# Fitting a helical minibinder to a bacterial PH domain protein

A surface that mixes greasy side chains with charged groups and exposed backbone poses a double problem: a binder has to cover the nonpolar parts while compensating polar groups for the water they lose. The site on this target, a PH domain-containing protein from Thermoactinomycetaceae, presented that mixture across its strands and loops.

Target sequence: MPYSDFIRVKRMEGELLLSQKRNRLGCTLTTRELIFQKPHTSYQVMLSDTLGILPFQLNPTGSMQRWDETGITSPFTQNYYRISASRIFIINRNGRFEREATDLLIPLSDRFIHHLQQHTDLVSIPTS

Starting minibinder, 76 residues: DDDDDDDDADGLDEASLTMIFIDLQIFLKSNGLHEAYNRAIILFNENGLRGMIKKFKKENPDIWKEFKKYRKAMRQ

Co-folded model of the target and the binder:
Amino acid sequence: MPYSDFIRVKRMEGELLLSQKRNRLGCTLTTRELIFQKPHTSYQVMLSDTLGILPFQLNPTGSMQRWDETGITSPFTQNYYRISASRIFIINRNGRFEREATDLLIPLSDRFIHHLQQHTDLVSIPTS
Amino acid sequence: DDDDDDDDADGLDEASLTMIFIDLQIFLKSNGLHEAYNRAIILFNENGLRGMIKKFKKENPDIWKEFKKYRKAMRQ
């Protein structure tokens, strides 16, 4: 995937673990940060500010909501996770701004969750 | 009237809806609109992305208007 579609984050901390971009939306995980990129704006969540990452289960009657109308595959799956963090940072051309974000519901691919499980204790999935 | 790309959820692809949902969550939280945030999450859980956007906009037209201003400012 080309990197040129997004405003570049000036300096990522830690070692790059995974980066996925599709349709002007990017998600990047390093050993220290989780970054969501869209045109003109990036959202940065430091793992040290993160309290937990929990799966968000969509409506159990999801069959009534299971119309896959597009057939378009997104790098951001329908698997949503609640990210609890004491703060987040918004990065745009005007600077880097702290926001008090306690919960943020975000789609994360299985690959991102796998890396988070290998490198942090933040993901709470009831498995072995 | 010229914001049809955000107002017509039926015409948007999944990636665009995802970006709107992420932006909406941050907007609502950042402005202390916790009841509206909780309502959006309930609507998402019950109706999915597309249904949530359509119903949230209908239930909260003034908040949606401010949200569109927020998104437009982010593009600058």

All structures and binding outcomes here were computational estimates, and none was measured. Each round made substitutions in the working design, the best so far, and was judged against it.

Round 1. E14D, D23E, F44E and E46D were strongly disfavored by the calculation and were dropped. In the starting binder, D23 on helix 1 formed a salt bridge with target K38 and a hydrogen bond with target Y43, while F44 on helix 2 lay against target F56, L58, Y80 and L105. The variant could not be placed reliably. Pushing a charge into that nonpolar patch was a plausible cause, though the other substitutions could have contributed.

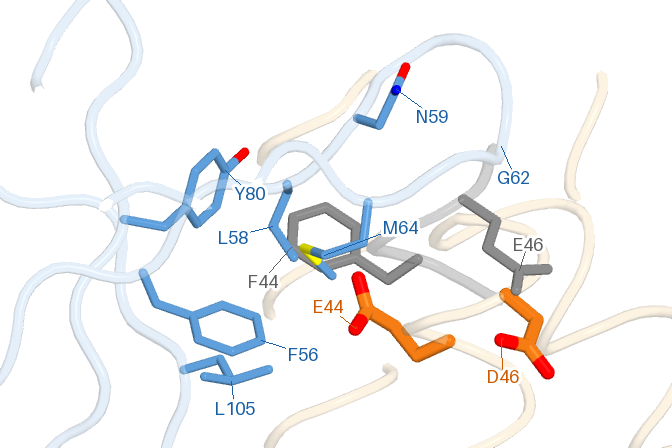
F44E and E46D near target F56, L58, N59, Y80 and L105, with old side chains gray, new ones orange and target residues blue. Throughout, dashed lines are the polar contacts of just the one model drawn; the text counts only contacts that most of the models share.

Round 2. With D23Q and N47Y, the binder was predicted to bind far more weakly, and neither was kept. No dependable complex emerged. Binder N47 had only grazed target Q65, so suspicion fell on D23Q, since neutral glutamine cannot form a salt bridge with target K38.

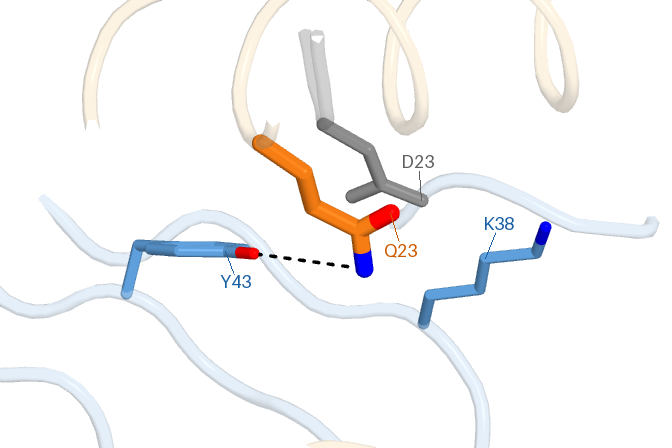
D23Q beside target K38 and Y43.

Round 3. A15S and N45Q were favored by the calculation, and both entered the working design. Binder S15 rested against target N23, as alanine had. On helix 2, Q45 kept contact with target F56, added L58 and hydrogen-bonded to the backbone of Q57, while its own backbone paired with that of N59. Glutamine's extra reach may have suited this loop, although its effect was not separated from serine's.

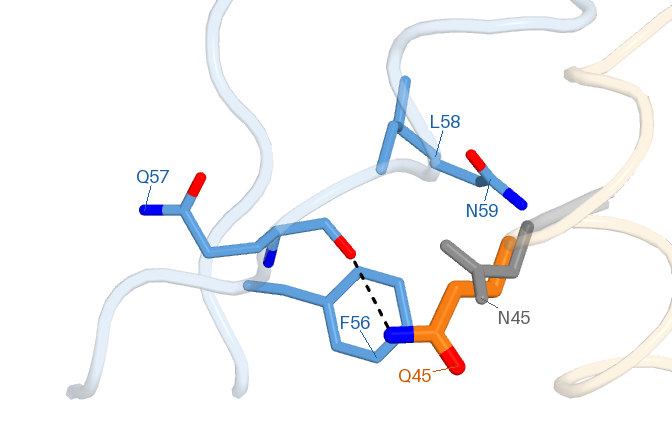
N45Q along target F56, Q57, L58 and N59.

Round 4. D13H and R50Y left predicted binding about the same and were not adopted. Binder position 13, in a loop, brushed target N23 with either side chain, and position 50 on helix 3 had no lasting target contact before or after.

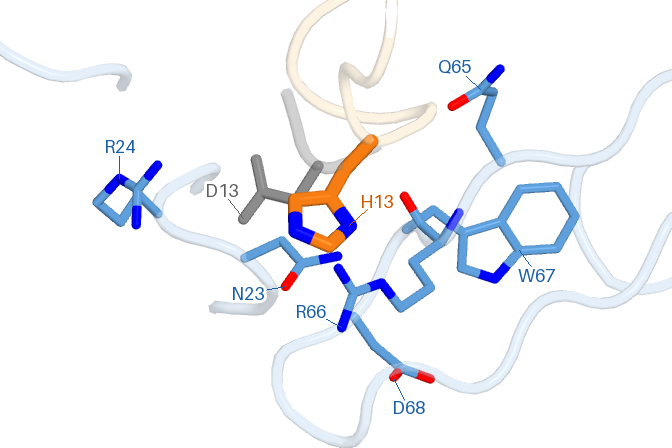
D13H near target N23, R24 and Q65 through D68.

Round 5. F21M with D23Q was far inferior by the score and was discarded. Binder F21 had lain against target Y80 and L105, but the variant had no trustworthy placement. This second setback involving D23Q strengthened the case for aspartate, without clearing the loss of the aromatic ring.

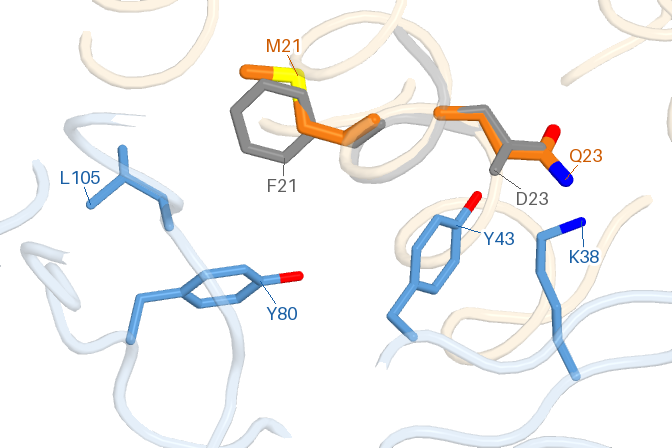
F21M and D23Q, laid onto the earlier design's pose, with target K38, Y43, Y80 and L105.

Round 6. The calculation heavily disfavored I26R and M74F, so the working design stood. Binder I26 on helix 1 had touched target Y43 and I88, and M74 on helix 4 had touched target T41 and Y43. The new arrangement was uncertain, but a long, charged arginine probably fitted poorly where a compact hydrocarbon had been.

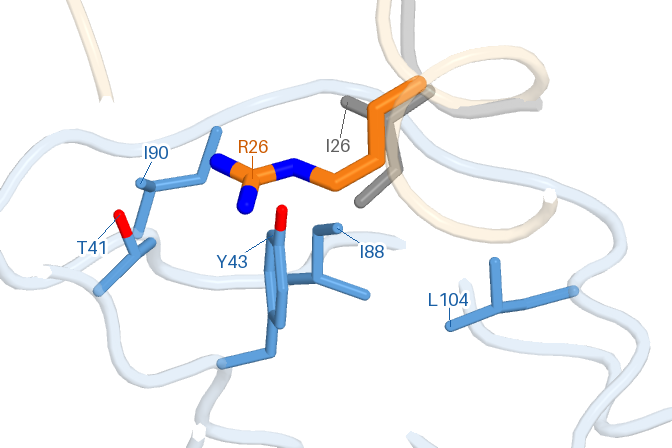
I26R, overlaid on the earlier design's pose, among target T41, Y43, I88, I90 and L104.

Round 7. A variant with I22L and K29Q was predicted to bind more tightly and became the working design. On helix 1, Q29 preserved lysine's hydrogen bond to the backbone of target D103 and added packing against T102. Binder L22 kept target I106 but lost Y43, and binder T18 lost a hydrogen bond to target Y80. These mixed changes did not clearly explain the gain.

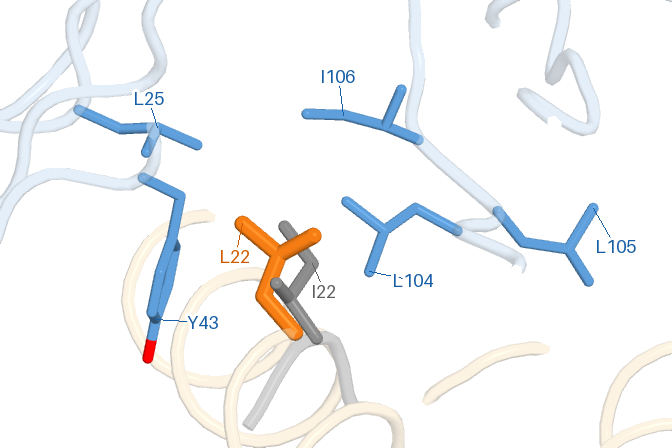
I22L among target L25, Y43, L104, L105 and I106.

Round 8. F21L, I26R, F44Q and Q76W gave much weaker predicted binding and were rejected. Binder F21, I26 and F44 had all covered nonpolar target residues, including L104 and L105, whereas Q76 had hardly reached the target. No reliable pose remained to inspect, but polar replacements at 26 and 44 echoed rounds 1 and 6.

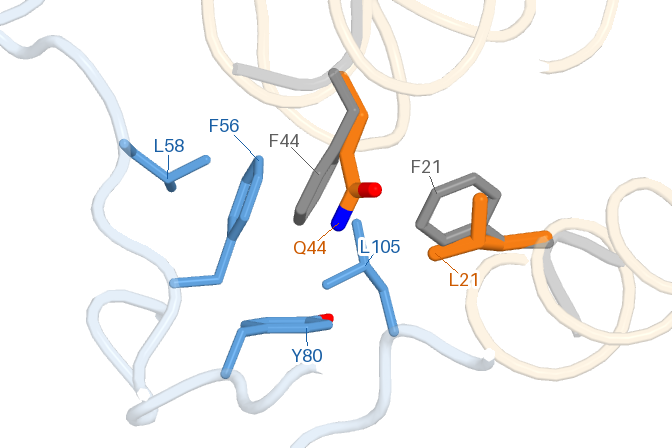
F44Q and F21L, laid onto the earlier design's pose, with target F56, L58, Y80 and L105.

Round 9. T18I and F44L were neither favored nor disfavored, and were set aside. On helix 1, I18 met target L25 and P107, as threonine had. Binder L44 retained target L58 and Y80 while giving up F56 and L105, suggesting that this position needed nonpolar character more than an aromatic ring.

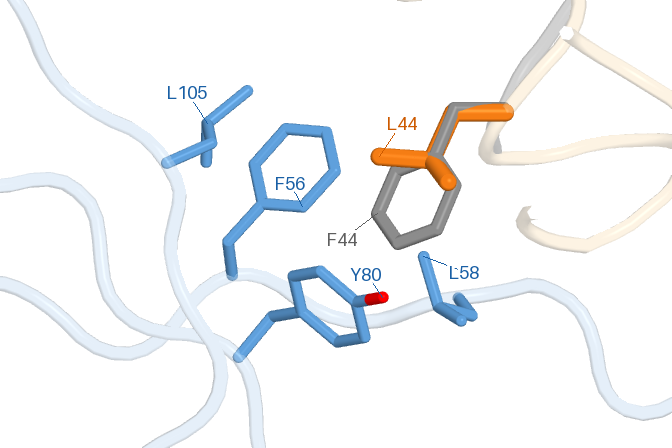
F44L facing target F56, L58, Y80 and L105.

Round 10. By the score, D23F with R75F was greatly inferior, and the pair was abandoned. The complex could not be modelled with confidence. Phenylalanine at binder position 23 could supply neither the salt bridge nor the hydrogen bond, though replacing R75, which had leaned on target H40 from helix 4, may also have mattered.

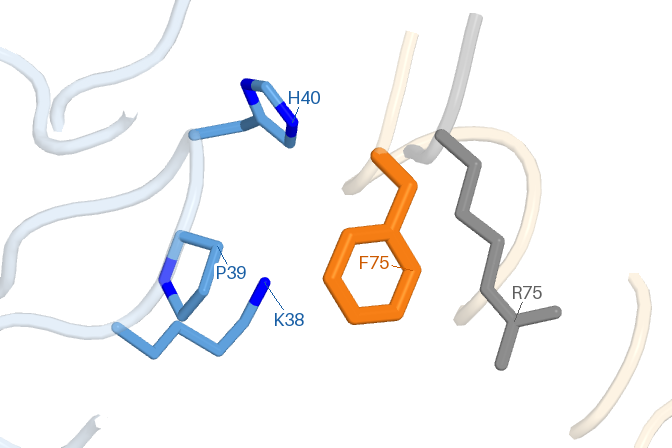
R75F near target K38, P39 and H40.

Round 11. D8H and I26V made little difference to predicted binding, leaving the working design unchanged. Binder loop position 8 had no stable target contact. V26 still met target Y43 and I88 and exchanged L104 for I90, so a smaller branched hydrocarbon appeared adequate.

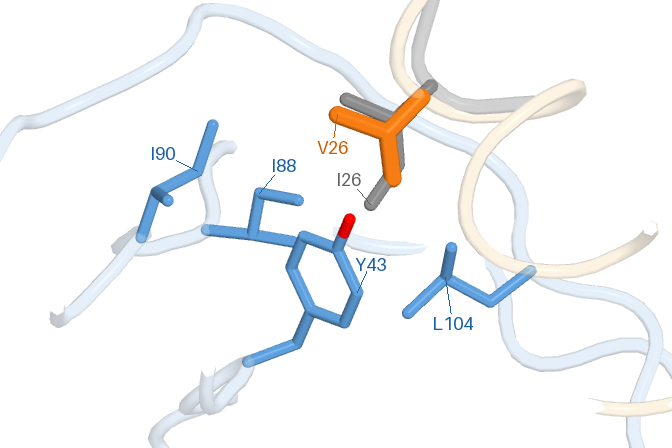
I26V among target Y43, I88, I90 and L104.

Round 12. D5E and T18I scored about level with the working design and were not retained. Binder loop position 5 stayed out of the interface, and I18 again matched threonine's contacts with target L25 and P107. Nearby, binder S15 lost its hold on target R22 and N23 without an evident net cost.

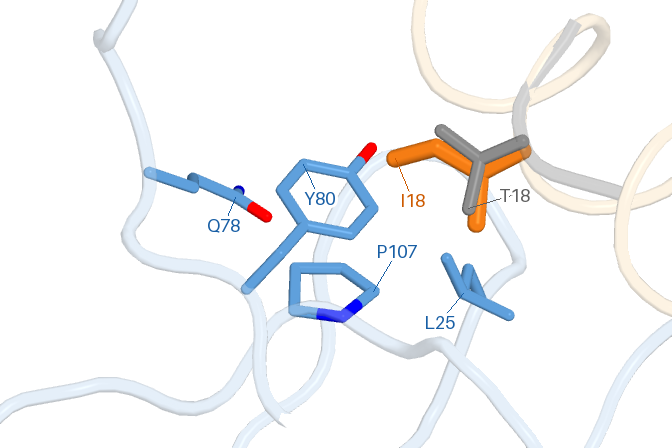
T18I near target L25, Q78, Y80 and P107.

Round 13. Together, T18I, I26V, F44L and E46N were superior by the score, and all four were carried forward. On helix 2, N46 hydrogen-bonded to target N59, which glutamate had only skimmed. Binder I18 added target I106, V26 met target Y43 and I90, and L44 covered target L58, Y80 and L105. Binder L22 also regained target Y43. E46N was the only substitution absent from earlier neutral rounds, but the gain could equally have come from the three nonpolar residues settling in together.

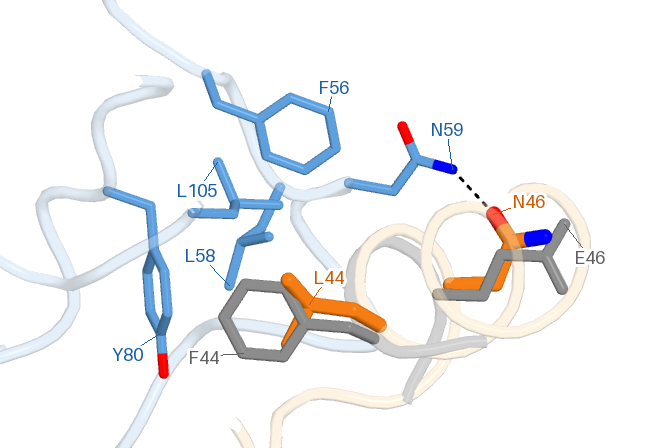
F44L and E46N with target F56, L58, N59, Y80 and L105.

Round 14. D23H and N46W were disfavored by the calculation and were left behind. Binder H23 still hydrogen-bonded to target Y43 but lacked the salt bridge with K38, and binder W46 lay against target N59 without a hydrogen bond. Each substitution gave up a specific polar interaction, and either loss could have explained the decline.

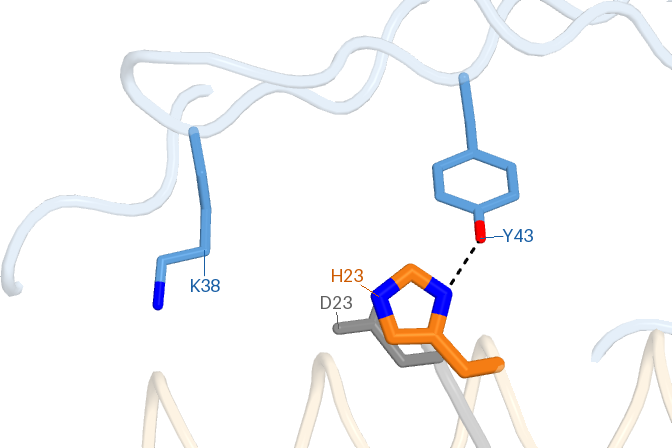
D23H beside target K38 and Y43.

Round 15. With I18F and M19N, the binder was predicted to bind about as tightly, and the working design was kept. Binder F18 additionally reached target F76 and Y80. Its neighbor N19 hydrogen-bonded to the backbone of target R24 but lost methionine's packing against L25 and P39. Binder Q25, I41 and L44 also shed contacts, so gains and losses may have cancelled.

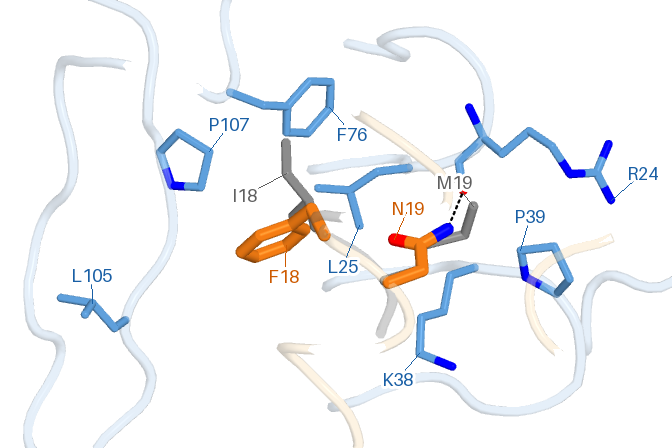
I18F and M19N with target R24, L25, K38, P39, F76 and P107.

Round 16. E14D, F21Y, L22V and L49M led to weaker predicted binding and were not taken forward. The shorter D14 on helix 1 lost target F76, and V22 traded target I106 for F36. Binder Y21 kept target L105, while M49 on helix 3 settled against target Y80 and binder L44 lost it. Because the whole pose shifted, no single cause stood out.

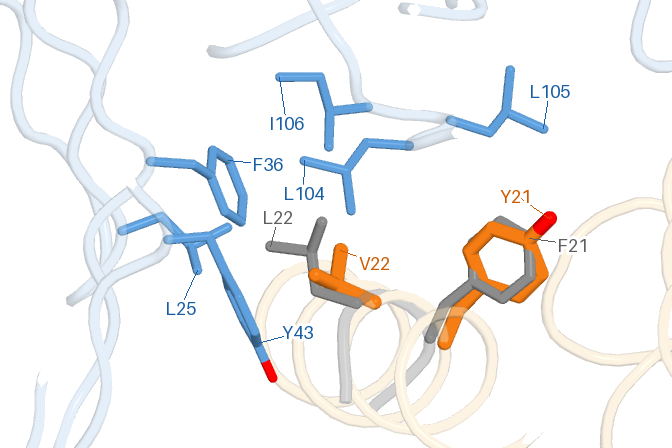
L22V and F21Y among target L25, F36, Y43, L104, L105 and I106.

Round 17. The calculation was essentially indifferent to I18L and L44M, and neither was adopted. Binder L18 held target L25 and P107 but lost I106, and binder M44 held target L58 and Y80 but lost L105. Binder Y37 regained a hydrogen bond to the backbone of target D103. Both substituted positions seemed tolerant of different nonpolar shapes.

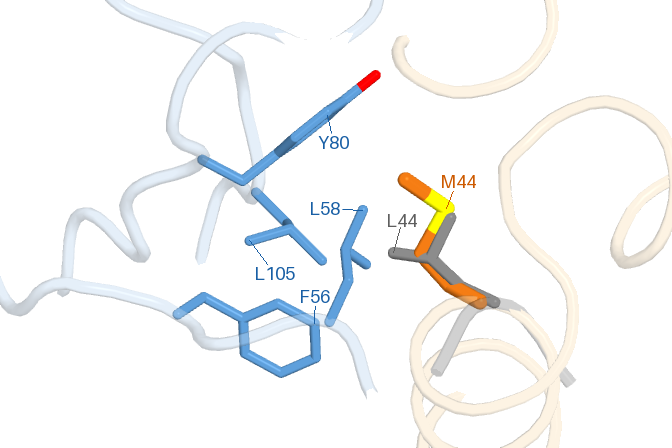
L44M facing target F56, L58, Y80 and L105.

Round 18. E14K and L22F were inferior by the score and were discarded. Binder F22 added target L25 and F36 to leucine's contacts, but K14 lost target F76, I18 lost target I106, and D13 lost its hydrogen bond to target N23. The ring may have crowded its neighbors, or the charge reversal may have been costly.

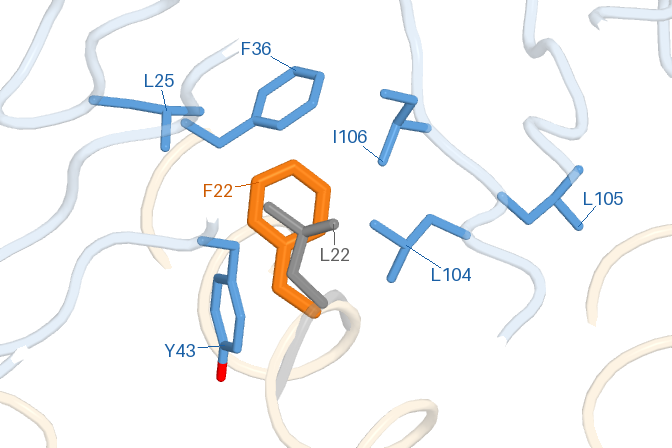
L22F among target L25, F36, Y43, L104, L105 and I106.

The best design was the one from round 13, carrying A15S, T18I, I22L, I26V, K29Q, F44L, N45Q and E46N. It had a confidently modelled interface and was predicted to bind far more tightly than the starting binder.

Final sequence: DDDDDDDDADGLDESSLIMIFLDLQVFLQSNGLHEAYNRAIILLQNNGLRGMIKKFKKENPDIWKEFKKYRKAMRQ

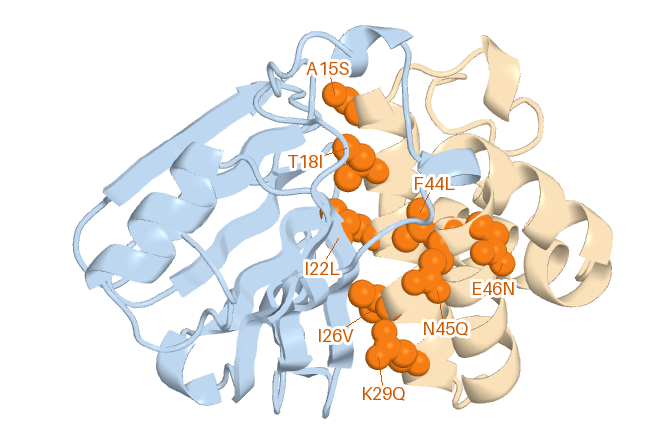
The whole final complex, with the target pale blue, the binder pale orange and side chains that differ from the start as orange spheres.

Overall, the predictions favored a nonpolar face on binder helices 1 and 2. Positions 18, 19, 21, 22 and 26 covered target L25, Y43, I90 and L105 through P107, while 41 and 44 covered the patch around target F56, L58 and Y80. Position 18 accepted several shapes, 26 took isoleucine or valine, and 44 took phenylalanine, leucine or methionine. At 22, leucine was preferred to variants carrying valine or phenylalanine.

The favored polar residues each had a partner: aspartate at binder position 23 for target K38 and Y43, glutamines at 25, 29 and 45 for exposed target backbone, serine at 15 for the backbone of target R22, and asparagine at 46 for target N59. Substitutions always came in groups, so these preferences remained inferences. Within that limit, the predictions argued against replacing binder D23, putting charged or polar side chains at 26 or 44, and adding bulk merely to touch more of the target.